Nanobody design against a Pseudomonas NTF2 fold immunity protein

The target is an NTF2 fold immunity protein from Pseudomonas: MSDALTVLKDFMTEMNEWENEYYDLLMKHIECGEDTELIDDQYIEKLKTILERHVLNVGKNYRKLISLNSGSPTTYNFERDVIKPIESTPKQITSLHQQSVGFKNEFKITLKKLEATWKISNRQLLDENDKWYPASI

The starting nanobody, numbered sequentially rather than by an antibody scheme, is: EVQLVESGGGQVETGGSLRLSCQASGSLSSFRRLAWFRQRPGKEREFVATIAASGDNTTYGSSVKGRFTISRDNAKSTVYLQMNSLKPEDTAVYYCYALDLKGNSWGQGTQVTVSS

The predicted pose of the binder on its target:
Amino acid sequence: MSDALTVLKDFMTEMNEWENEYYDLLMKHIECGEDTELIDDQYIEKLKTILERHVLNVGKNYRKLISLNSGSPTTYNFERDVIKPIESTPKQITSLHQQSVGFKNEFKITLKKLEATWKISNRQLLDENDKWYPASI
Amino acid sequence: EVQLVESGGGQVETGGSLRLSCQASGSLSSFRRLAWFRQRPGKEREFVATIAASGDNTTYGSSVKGRFTISRDNAKSTVYLQMNSLKPEDTAVYYCYALDLKGNSWGQGTQVTVSS
Repeated sequence: MSDALTVLKDFMTEMNEWENEYYDLLMKHIECGEDTELIDDQYIEKLKTILERHVLNVGKNYRKLISLNSGSPTTYNFERDVIKPIESTPKQITSLHQQSVGFKNEFKITLKKLEATWKISNRQLLDENDKWYPASI
Repeated sequence: EVQLVESGGGQVETGGSLRLSCQASGSLSSFRRLAWFRQRPGKEREFVATIAASGDNTTYGSSVKGRFTISRDNAKSTVYLQMNSLKPEDTAVYYCYALDLKGNSWGQGTQVTVSS
């Protein structure tokens, strides 16, 4: 498994755990009529750690720190989803990410090598007209 | 005591769209969370979507993620559920929910029926 694919796998795994945990806690507090502000603060900090490790802070890549967009099934799951590398250079790898459940969205995820470190640089979503549009992480 | 009144339900064909509205008797900015739940025939009430007071923090249930969008308009004291690509499985009574520091409130519900 290439170093870039390892970074993508680690990112997807950490995001899957983050999203499952946040979703479950949020649902429990909503169902019990309990405050959610502290949960949001906690999960902003956890998410920040994941993004700083794996994602370049460019464009709208860090917008999720504001939105905390989440749900079930989770957005990323390396074991569940299909990952297909489609373009590769020594400093840039692009993979297709195809969700196997839910809406079965299809993304392109691009990683760039900076010095010795691979990080996600951007994501694109395939729309219903088969056109690729920028997507936040 | 906050009152929540849903509207916009009705009958629509598979693949169609509806927009539900929920009018609150108070300012939406005083609520920590606003949400939509639904109860399908013969099933327990289930979570659909939630939005935080900030308006940016949204979370969606598994059966609706990617098809439904929750939003809010604080000036109109209204929360919305835009429902696209509707399926017969979306047939349910949809309930508005609001949470503040003192507890939660539920609306009376609005019926959505999706025909095949």

All structures and outcomes described here are computed predictions, and none has been verified by measurement.

The first trial makes Leu101Lys and Asn104Lys in the binder's CDR3, and in their presence predicted binding appears enhanced. Asn104 only grazes target Ile30 and Gly33, whereas Lys104 rests against Gly33 and hydrogen bonds to the backbone of target Glu31, near the end of a helix. Binder position 101 gives up a marginal contact with target Asp35. The longer reach of Lys104 is the likelier source of the gain, though added positive charge at either position may suit this acidic region. Both replacements enter the parent sequence, on which the next trial builds.

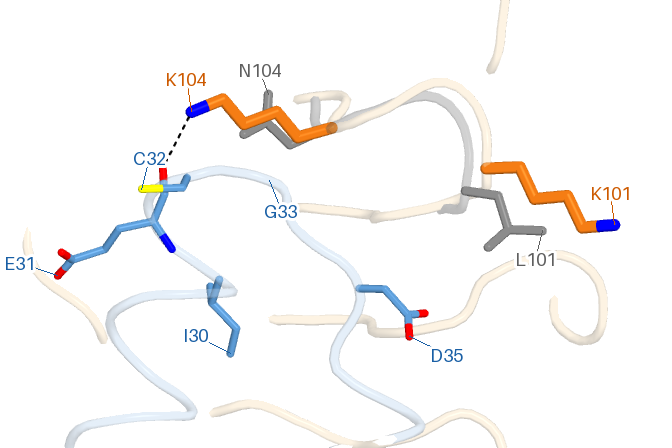
Asn104Lys and Leu101Lys near target Ile30, Glu31, Gly33 and Asp35, with old side chains gray, new ones orange and target residues blue. The close-ups each come from a single predicted structure, whose polar contacts are dashed; some don't hold up in repeat predictions, and the text doesn't count them.

The second trial pairs Arg32Lys in CDR1 with Asn57Arg in CDR2. Honestly, the modelled mutant looks like a wash. Lys32 keeps the salt bridge to target Asp35 but loses the one to Glu37, while Arg57 trades a hydrogen bond to target Tyr22 for a salt bridge to Asp40. These changes may cancel, and the parent sequence stays.

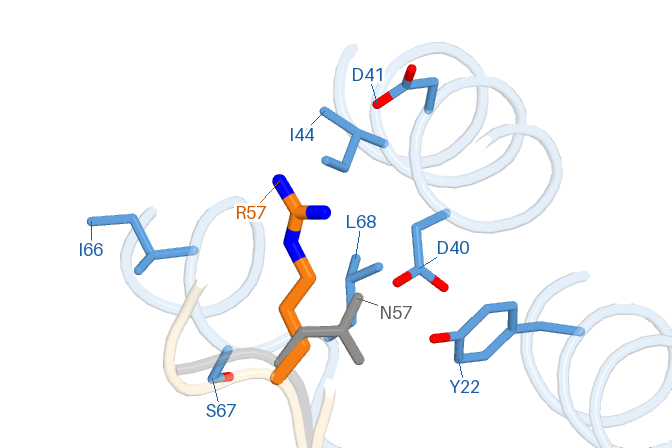
Asn57Arg beside target Tyr22, Asp40, Ser67 and Leu68.

In terms of predicted binding, Thr59Asn in CDR2 with Leu99Phe in CDR3 is a large step backward from the parent sequence. Binder Thr59 nestles against target Tyr23, Leu26 and Ser70 and hydrogen bonds to that serine, while binder Leu99 lies against target Gly33. The variant cannot be placed reliably, so its contacts offer no explanation.

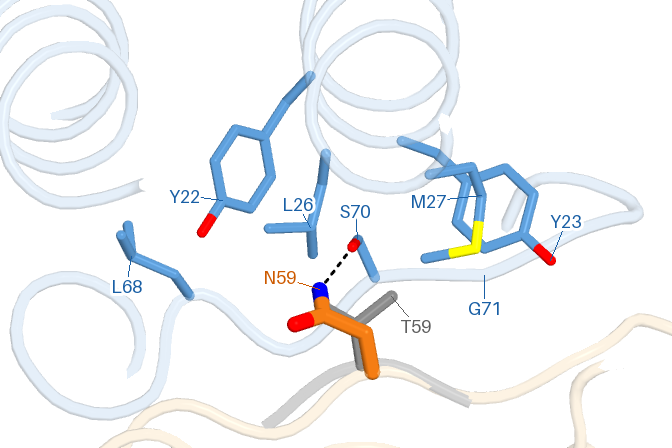
Thr59Asn among target Tyr23, Leu26 and Ser70.

At the same positions, Thr59Pro with Leu99Tyr is expected to leave the nanobody a much weaker binder. Again no dependable complex emerges. Proline removes threonine's hydroxyl and constrains the backbone, which could disturb the fit against target Ser70, but the tyrosine may also contribute.

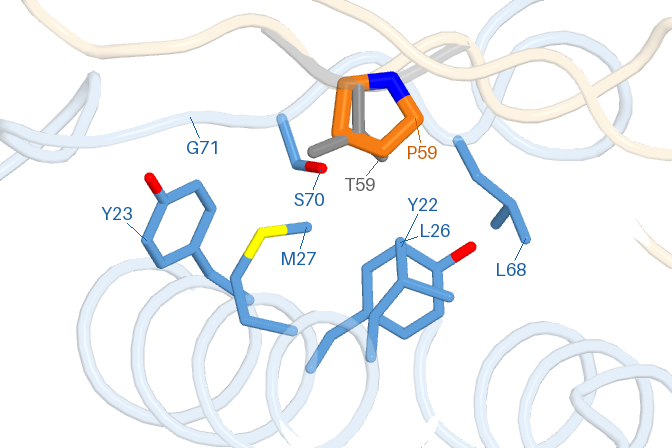
Thr59Pro, laid onto the earlier design's pose, near target Tyr23, Leu26 and Ser70.

In the CDR2 variant carrying Asp56Pro and Thr59His, computed recognition of the target is far poorer. The original Asp56 leans on target Ile66, and the variant's placement is uncertain. A stiffened loop or a ring in threonine's small niche could each be responsible.

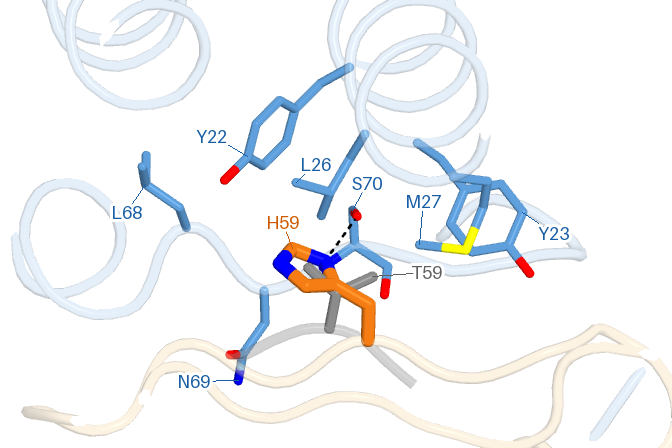
Thr59His near target Tyr23, Leu26, Asn69 and Ser70.

In the presence of Asn57Phe and Lys104His, predicted binding appears greatly diminished. The replacements remove the side chains that hydrogen bond to target Tyr22 and the Glu31 backbone. Without a trustworthy pose, it is unclear what either ring does instead or which is costly.

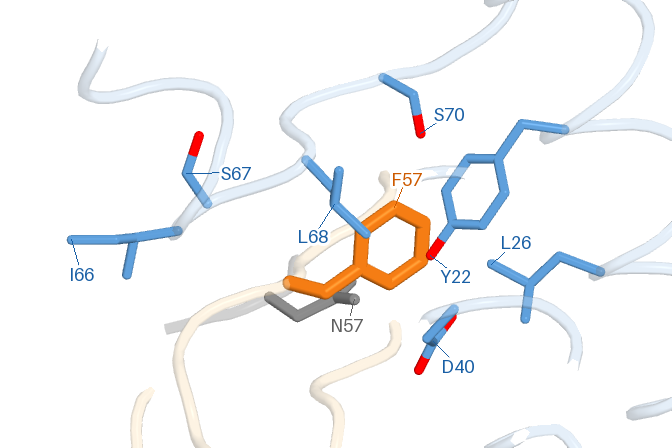
Asn57Phe, laid onto the earlier design's pose, near target Tyr22, Asp40 and Leu68.

The seventh trial combines Phe31Leu in CDR1 with Gly55Lys in CDR2. Honestly, this mutant looks like a large improvement in predicted binding. Neither original residue holds a steady contact, but Leu31 brushes target Glu37 and Lys55 forms a salt bridge with target Asp41. Binder Asn57 and Thr58 also gain hydrogen bonds to the target backbone at Ile66, Ser67 and Asn69, although binder Arg33 and Asp56 lose their packing on target Leu26 and Ile66, respectively. The charge pairing and closer backbone fit plausibly account for the gain, but neither replacement is tested alone. Both are carried forward.

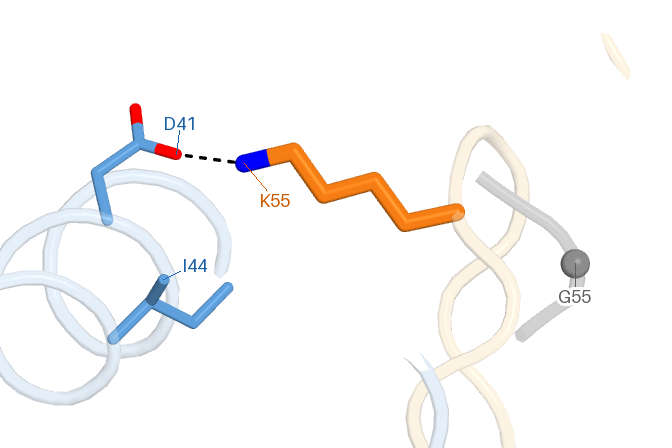
Gly55Lys beside target Asp41 and Ile44.

For modelled binding, Ala52Leu with Thr58Leu in CDR2 is a major step backward from the new parent sequence. Ala52 skims target Asp40, and the larger leucine still only skims Thr36 and Asp40. Leu58 keeps backbone pairing with target Ser70 but loses it with Ser67. Binder Arg33 and Asn57 lose their polar links to target Asp40, as does binder Lys55 to target Asp41, suggesting that added bulk unsettles this network.

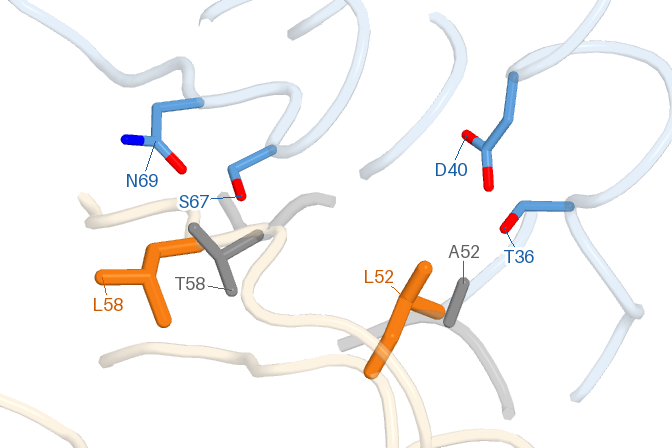
Thr58Leu and Ala52Leu near target Thr36, Asp40, Ser67 and Asn69.

Thr59Ser with Leu99Tyr is predicted to leave a far weaker binder. Ser59 keeps the hydrogen bond to target Ser70 but loses threonine's packing on Tyr23, Leu26 and Ser70, and the neighbouring CDR2 backbone bonds thin out. Tyr99 extends beyond target Gly33 to Ile30 and Glu34, bonding to the latter's backbone, without rescuing the design. Threonine's methyl group probably matters, though a cost from the tyrosine cannot be excluded.

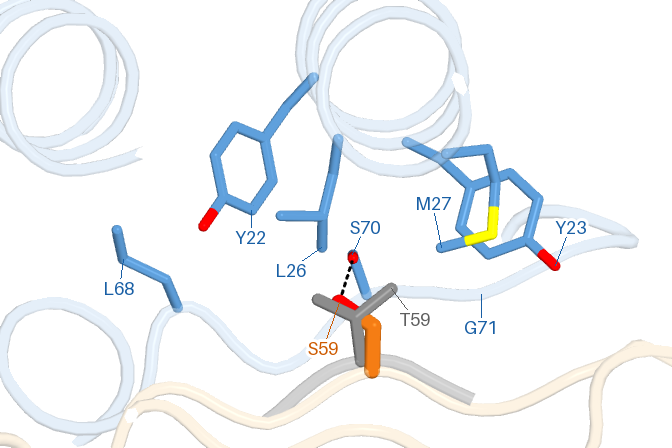
Thr59Ser among target Tyr23, Leu26 and Ser70.

In the Ala52Tyr and Thr58His variant, modelled recognition is much poorer. No reliable arrangement is found. As with the leucines, larger side chains may fit badly where CDR2 approaches target Asp40 and follows the target backbone from Ser67 to Ser70.

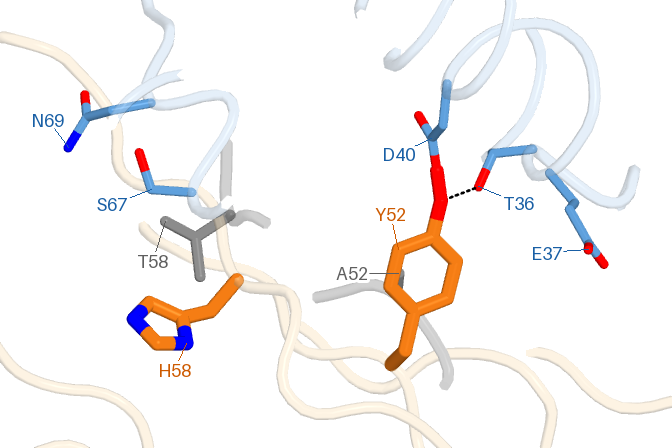
Thr58His and Ala52Tyr near target Thr36, Asp40, Ser67 and Asn69.

With Asp56Trp and Asn57Tyr in CDR2, predicted binding appears enhanced. Trp56, like the aspartate, makes only glancing contact with target Ile66 and Ser67. Tyr57 gives up asparagine's hydrogen bonds to target Tyr22, Asp40 and Ile66 and instead lies across Asp40, Ile44, Ile66 and Leu68. Covering this largely hydrophobic patch probably drives the gain. The salt bridge from binder Lys55 to target Asp41 disappears, so it seems dispensable here. Both replacements join the parent sequence.

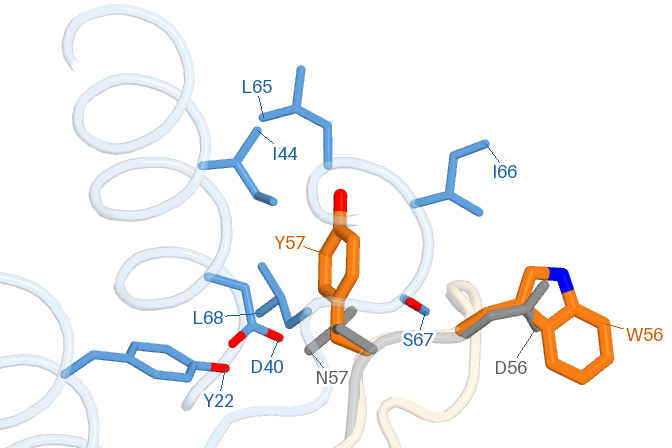
Asn57Tyr and Asp56Trp beside target Asp40, Ile44, Ile66 and Leu68.

The twelfth trial makes Arg33Asp in CDR1 and Thr59Arg in CDR2. Honestly, the computed result looks like a large step backward. Binder Arg33 packs against target Ile30, hydrogen bonds to Thr36 and pairs with Asp40. The variant has no credible pose, but aspartate would be expected to repel target Asp40, and arginine may suit the threonine niche poorly.

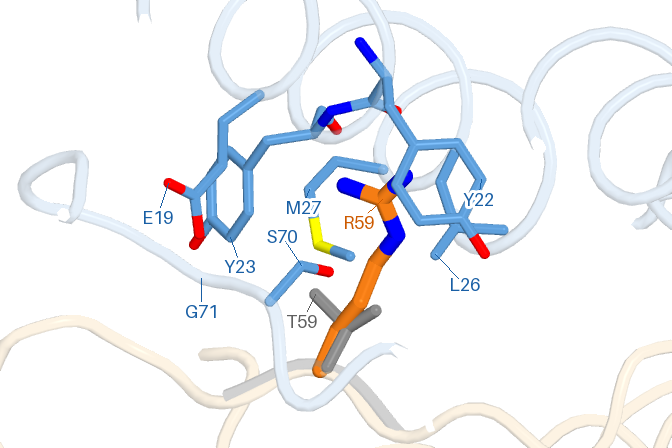
Thr59Arg, laid onto the earlier design's pose, near target Glu19, Tyr23, Leu26 and Ser70.

In terms of predicted binding, Thr50Ser in CDR2 with Tyr97Asn in CDR3 falls far behind the parent sequence. Both original residues press on target Ile30, and Tyr97 also hydrogen bonds to its backbone. Ser50 scarcely reaches it and Asn97 makes no lasting contact, so the pair likely strips away useful hydrophobic cover.

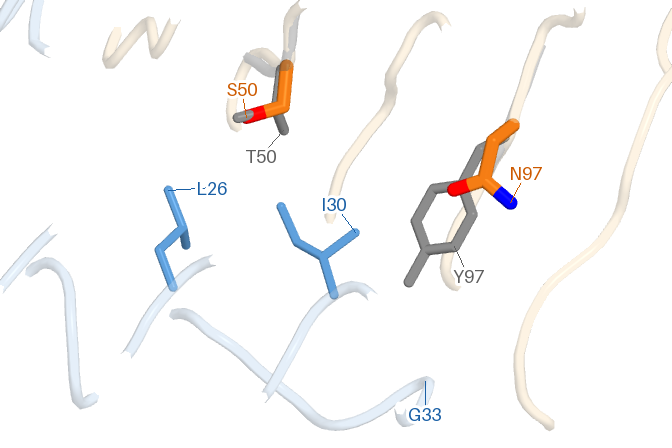
Thr50Ser and Tyr97Asn near target Leu26, Ile30 and Gly33.

Tyr97Arg with Lys104Ser, both in CDR3, leaves a much weaker binder in the prediction. Arg97 retains the hydrogen bond to the target Ile30 backbone but lacks the ring's packing. The short Ser104 loses the bond to target Glu31 and hardly meets Gly33, and binder Thr58 loses some bonds to the target backbone. Keeping the Ile30 hydrogen bond is apparently not enough.

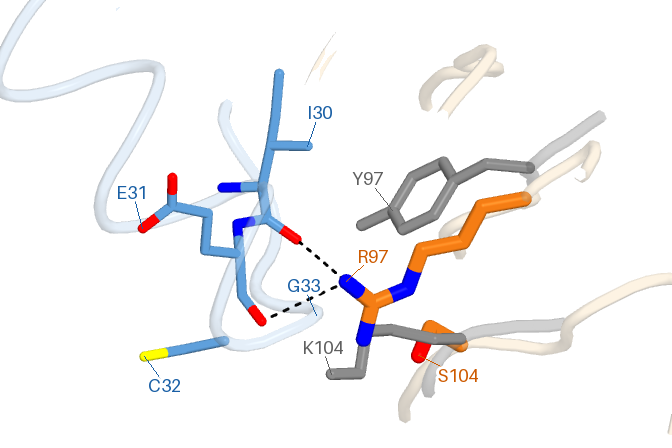
Tyr97Arg and Lys104Ser beside target Ile30, Glu31, Cys32 and Gly33.

In the Arg32Tyr and Thr59Tyr variant, predicted recognition is far poorer. Tyr32 rests on target Asp35 but cannot form arginine's salt bridge. Tyr59 spreads its packing to target Tyr22 and Gly71 and swaps the Ser70 hydrogen bond for one to the Gly71 backbone. Broader contact seemingly does not make up for the specific polar interactions lost.

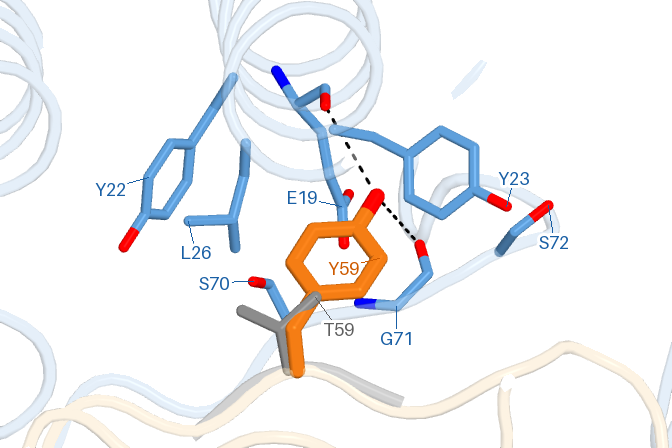
Thr59Tyr among target Tyr22, Tyr23, Leu26, Ser70 and Gly71.

In the presence of Arg32Met and Arg33Thr, computed binding appears sharply diminished. These CDR1 arginines form salt bridges with target Asp35 and Asp40, which neutral side chains cannot do. Lost charge complementarity is a reasonable inference, although the variant's position on the target is unresolved.

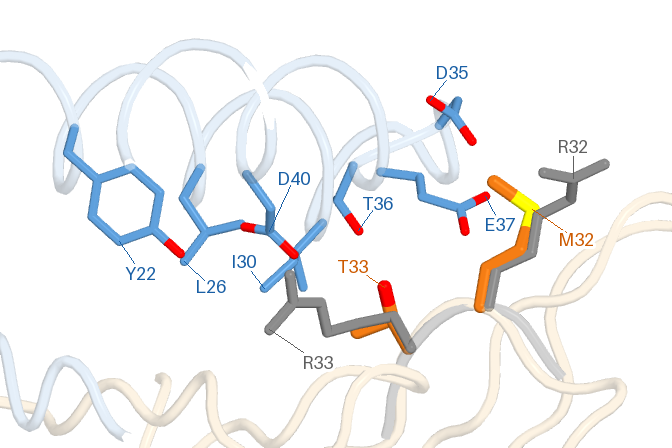
Arg33Thr and Arg32Met, laid onto the earlier design's pose, near target Asp35, Thr36 and Asp40.

The seventeenth trial pairs Ala52Pro with Lys104Gly, and the modelled mutant looks like a big step backward. Pro52 grazes target Asp40 much as alanine does, whereas Gly104 loses lysine's hold on target Glu31, Cys32 and Gly33. Binder Thr59 also stops packing against target Ser70. The missing lysine is the most visible change, but proline may also strain CDR2.

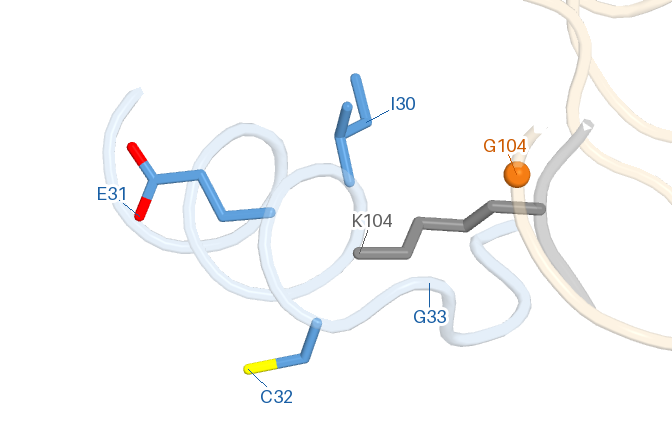
Lys104Gly beside target Glu31, Cys32 and Gly33.

In terms of predicted binding, Tyr57Asn with Lys104Asn is a step backward from the parent sequence. Asn57 recovers its hydrogen bonds to target Tyr22, Asp40 and Ile66 but packs only against Leu68, and binder Lys55 regains target Asp41. Asn104 loses the bond to target Glu31 and merely brushes Ile30 and Gly33. Because binder Trp56 and Lys101 remain, the result supports a contribution from Tyr57, Lys104 or both.

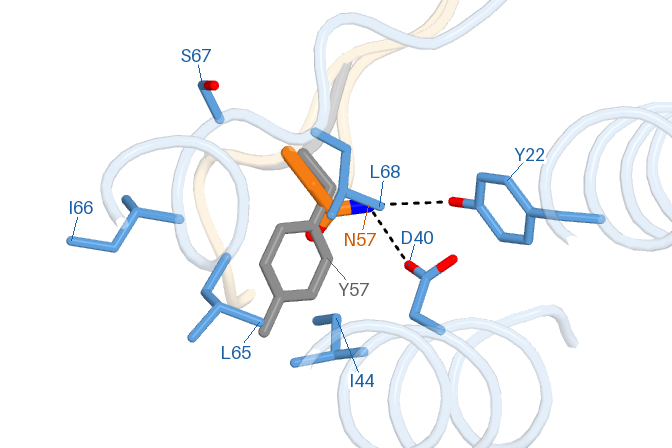
Tyr57Asn near target Tyr22, Asp40, Ile44, Ile66 and Leu68.

The best design carries Phe31Leu, Gly55Lys, Asp56Trp, Asn57Tyr, Leu101Lys and Asn104Lys. It is predicted to bind far better than the starting nanobody, with a confidently modelled interface.

Its sequence is: EVQLVESGGGQVETGGSLRLSCQASGSLSSLRRLAWFRQRPGKEREFVATIAASKWYTTYGSSVKGRFTISRDNAKSTVYLQMNSLKPEDTAVYYCYALDKKGKSWGQGTQVTVSS

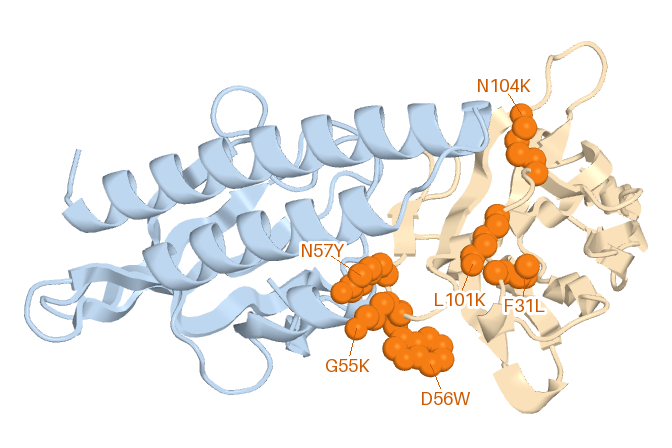
The whole final complex, with the target pale blue, the binder pale orange and side chains that differ from the start as orange spheres.

The predictions favor a binder whose Thr58, Tyr60 and Ser62 pair backbone to backbone with the target stretch from Ser67 to Ser72. At binder position 59 they favor threonine, which offers both compact packing and a hydroxyl. Every variant that replaces it fares far worse, though always alongside another replacement. The target helix bearing Tyr23, Met27 and Ile30 is covered by binder Phe37, Phe47, Thr50 and Tyr97, so nonpolar surface appears valuable there. The framework contacts, including the salt bridge from binder Lys65 to target Glu19, remain untested.

Around this core, the predictions favor positive side chains at binder positions 32 and 33 facing target Asp35 and Asp40, tyrosine at binder position 57 over target Ile44, Ile66 and Leu68, and lysine at binder position 104 reaching the target Glu31 backbone. They disfavor removing the CDR1 charges, trimming the side chains around target Ile30, and enlarging binder positions 52 and 58 together. Extra contacts alone do not signal better predicted binding when these interactions are given up.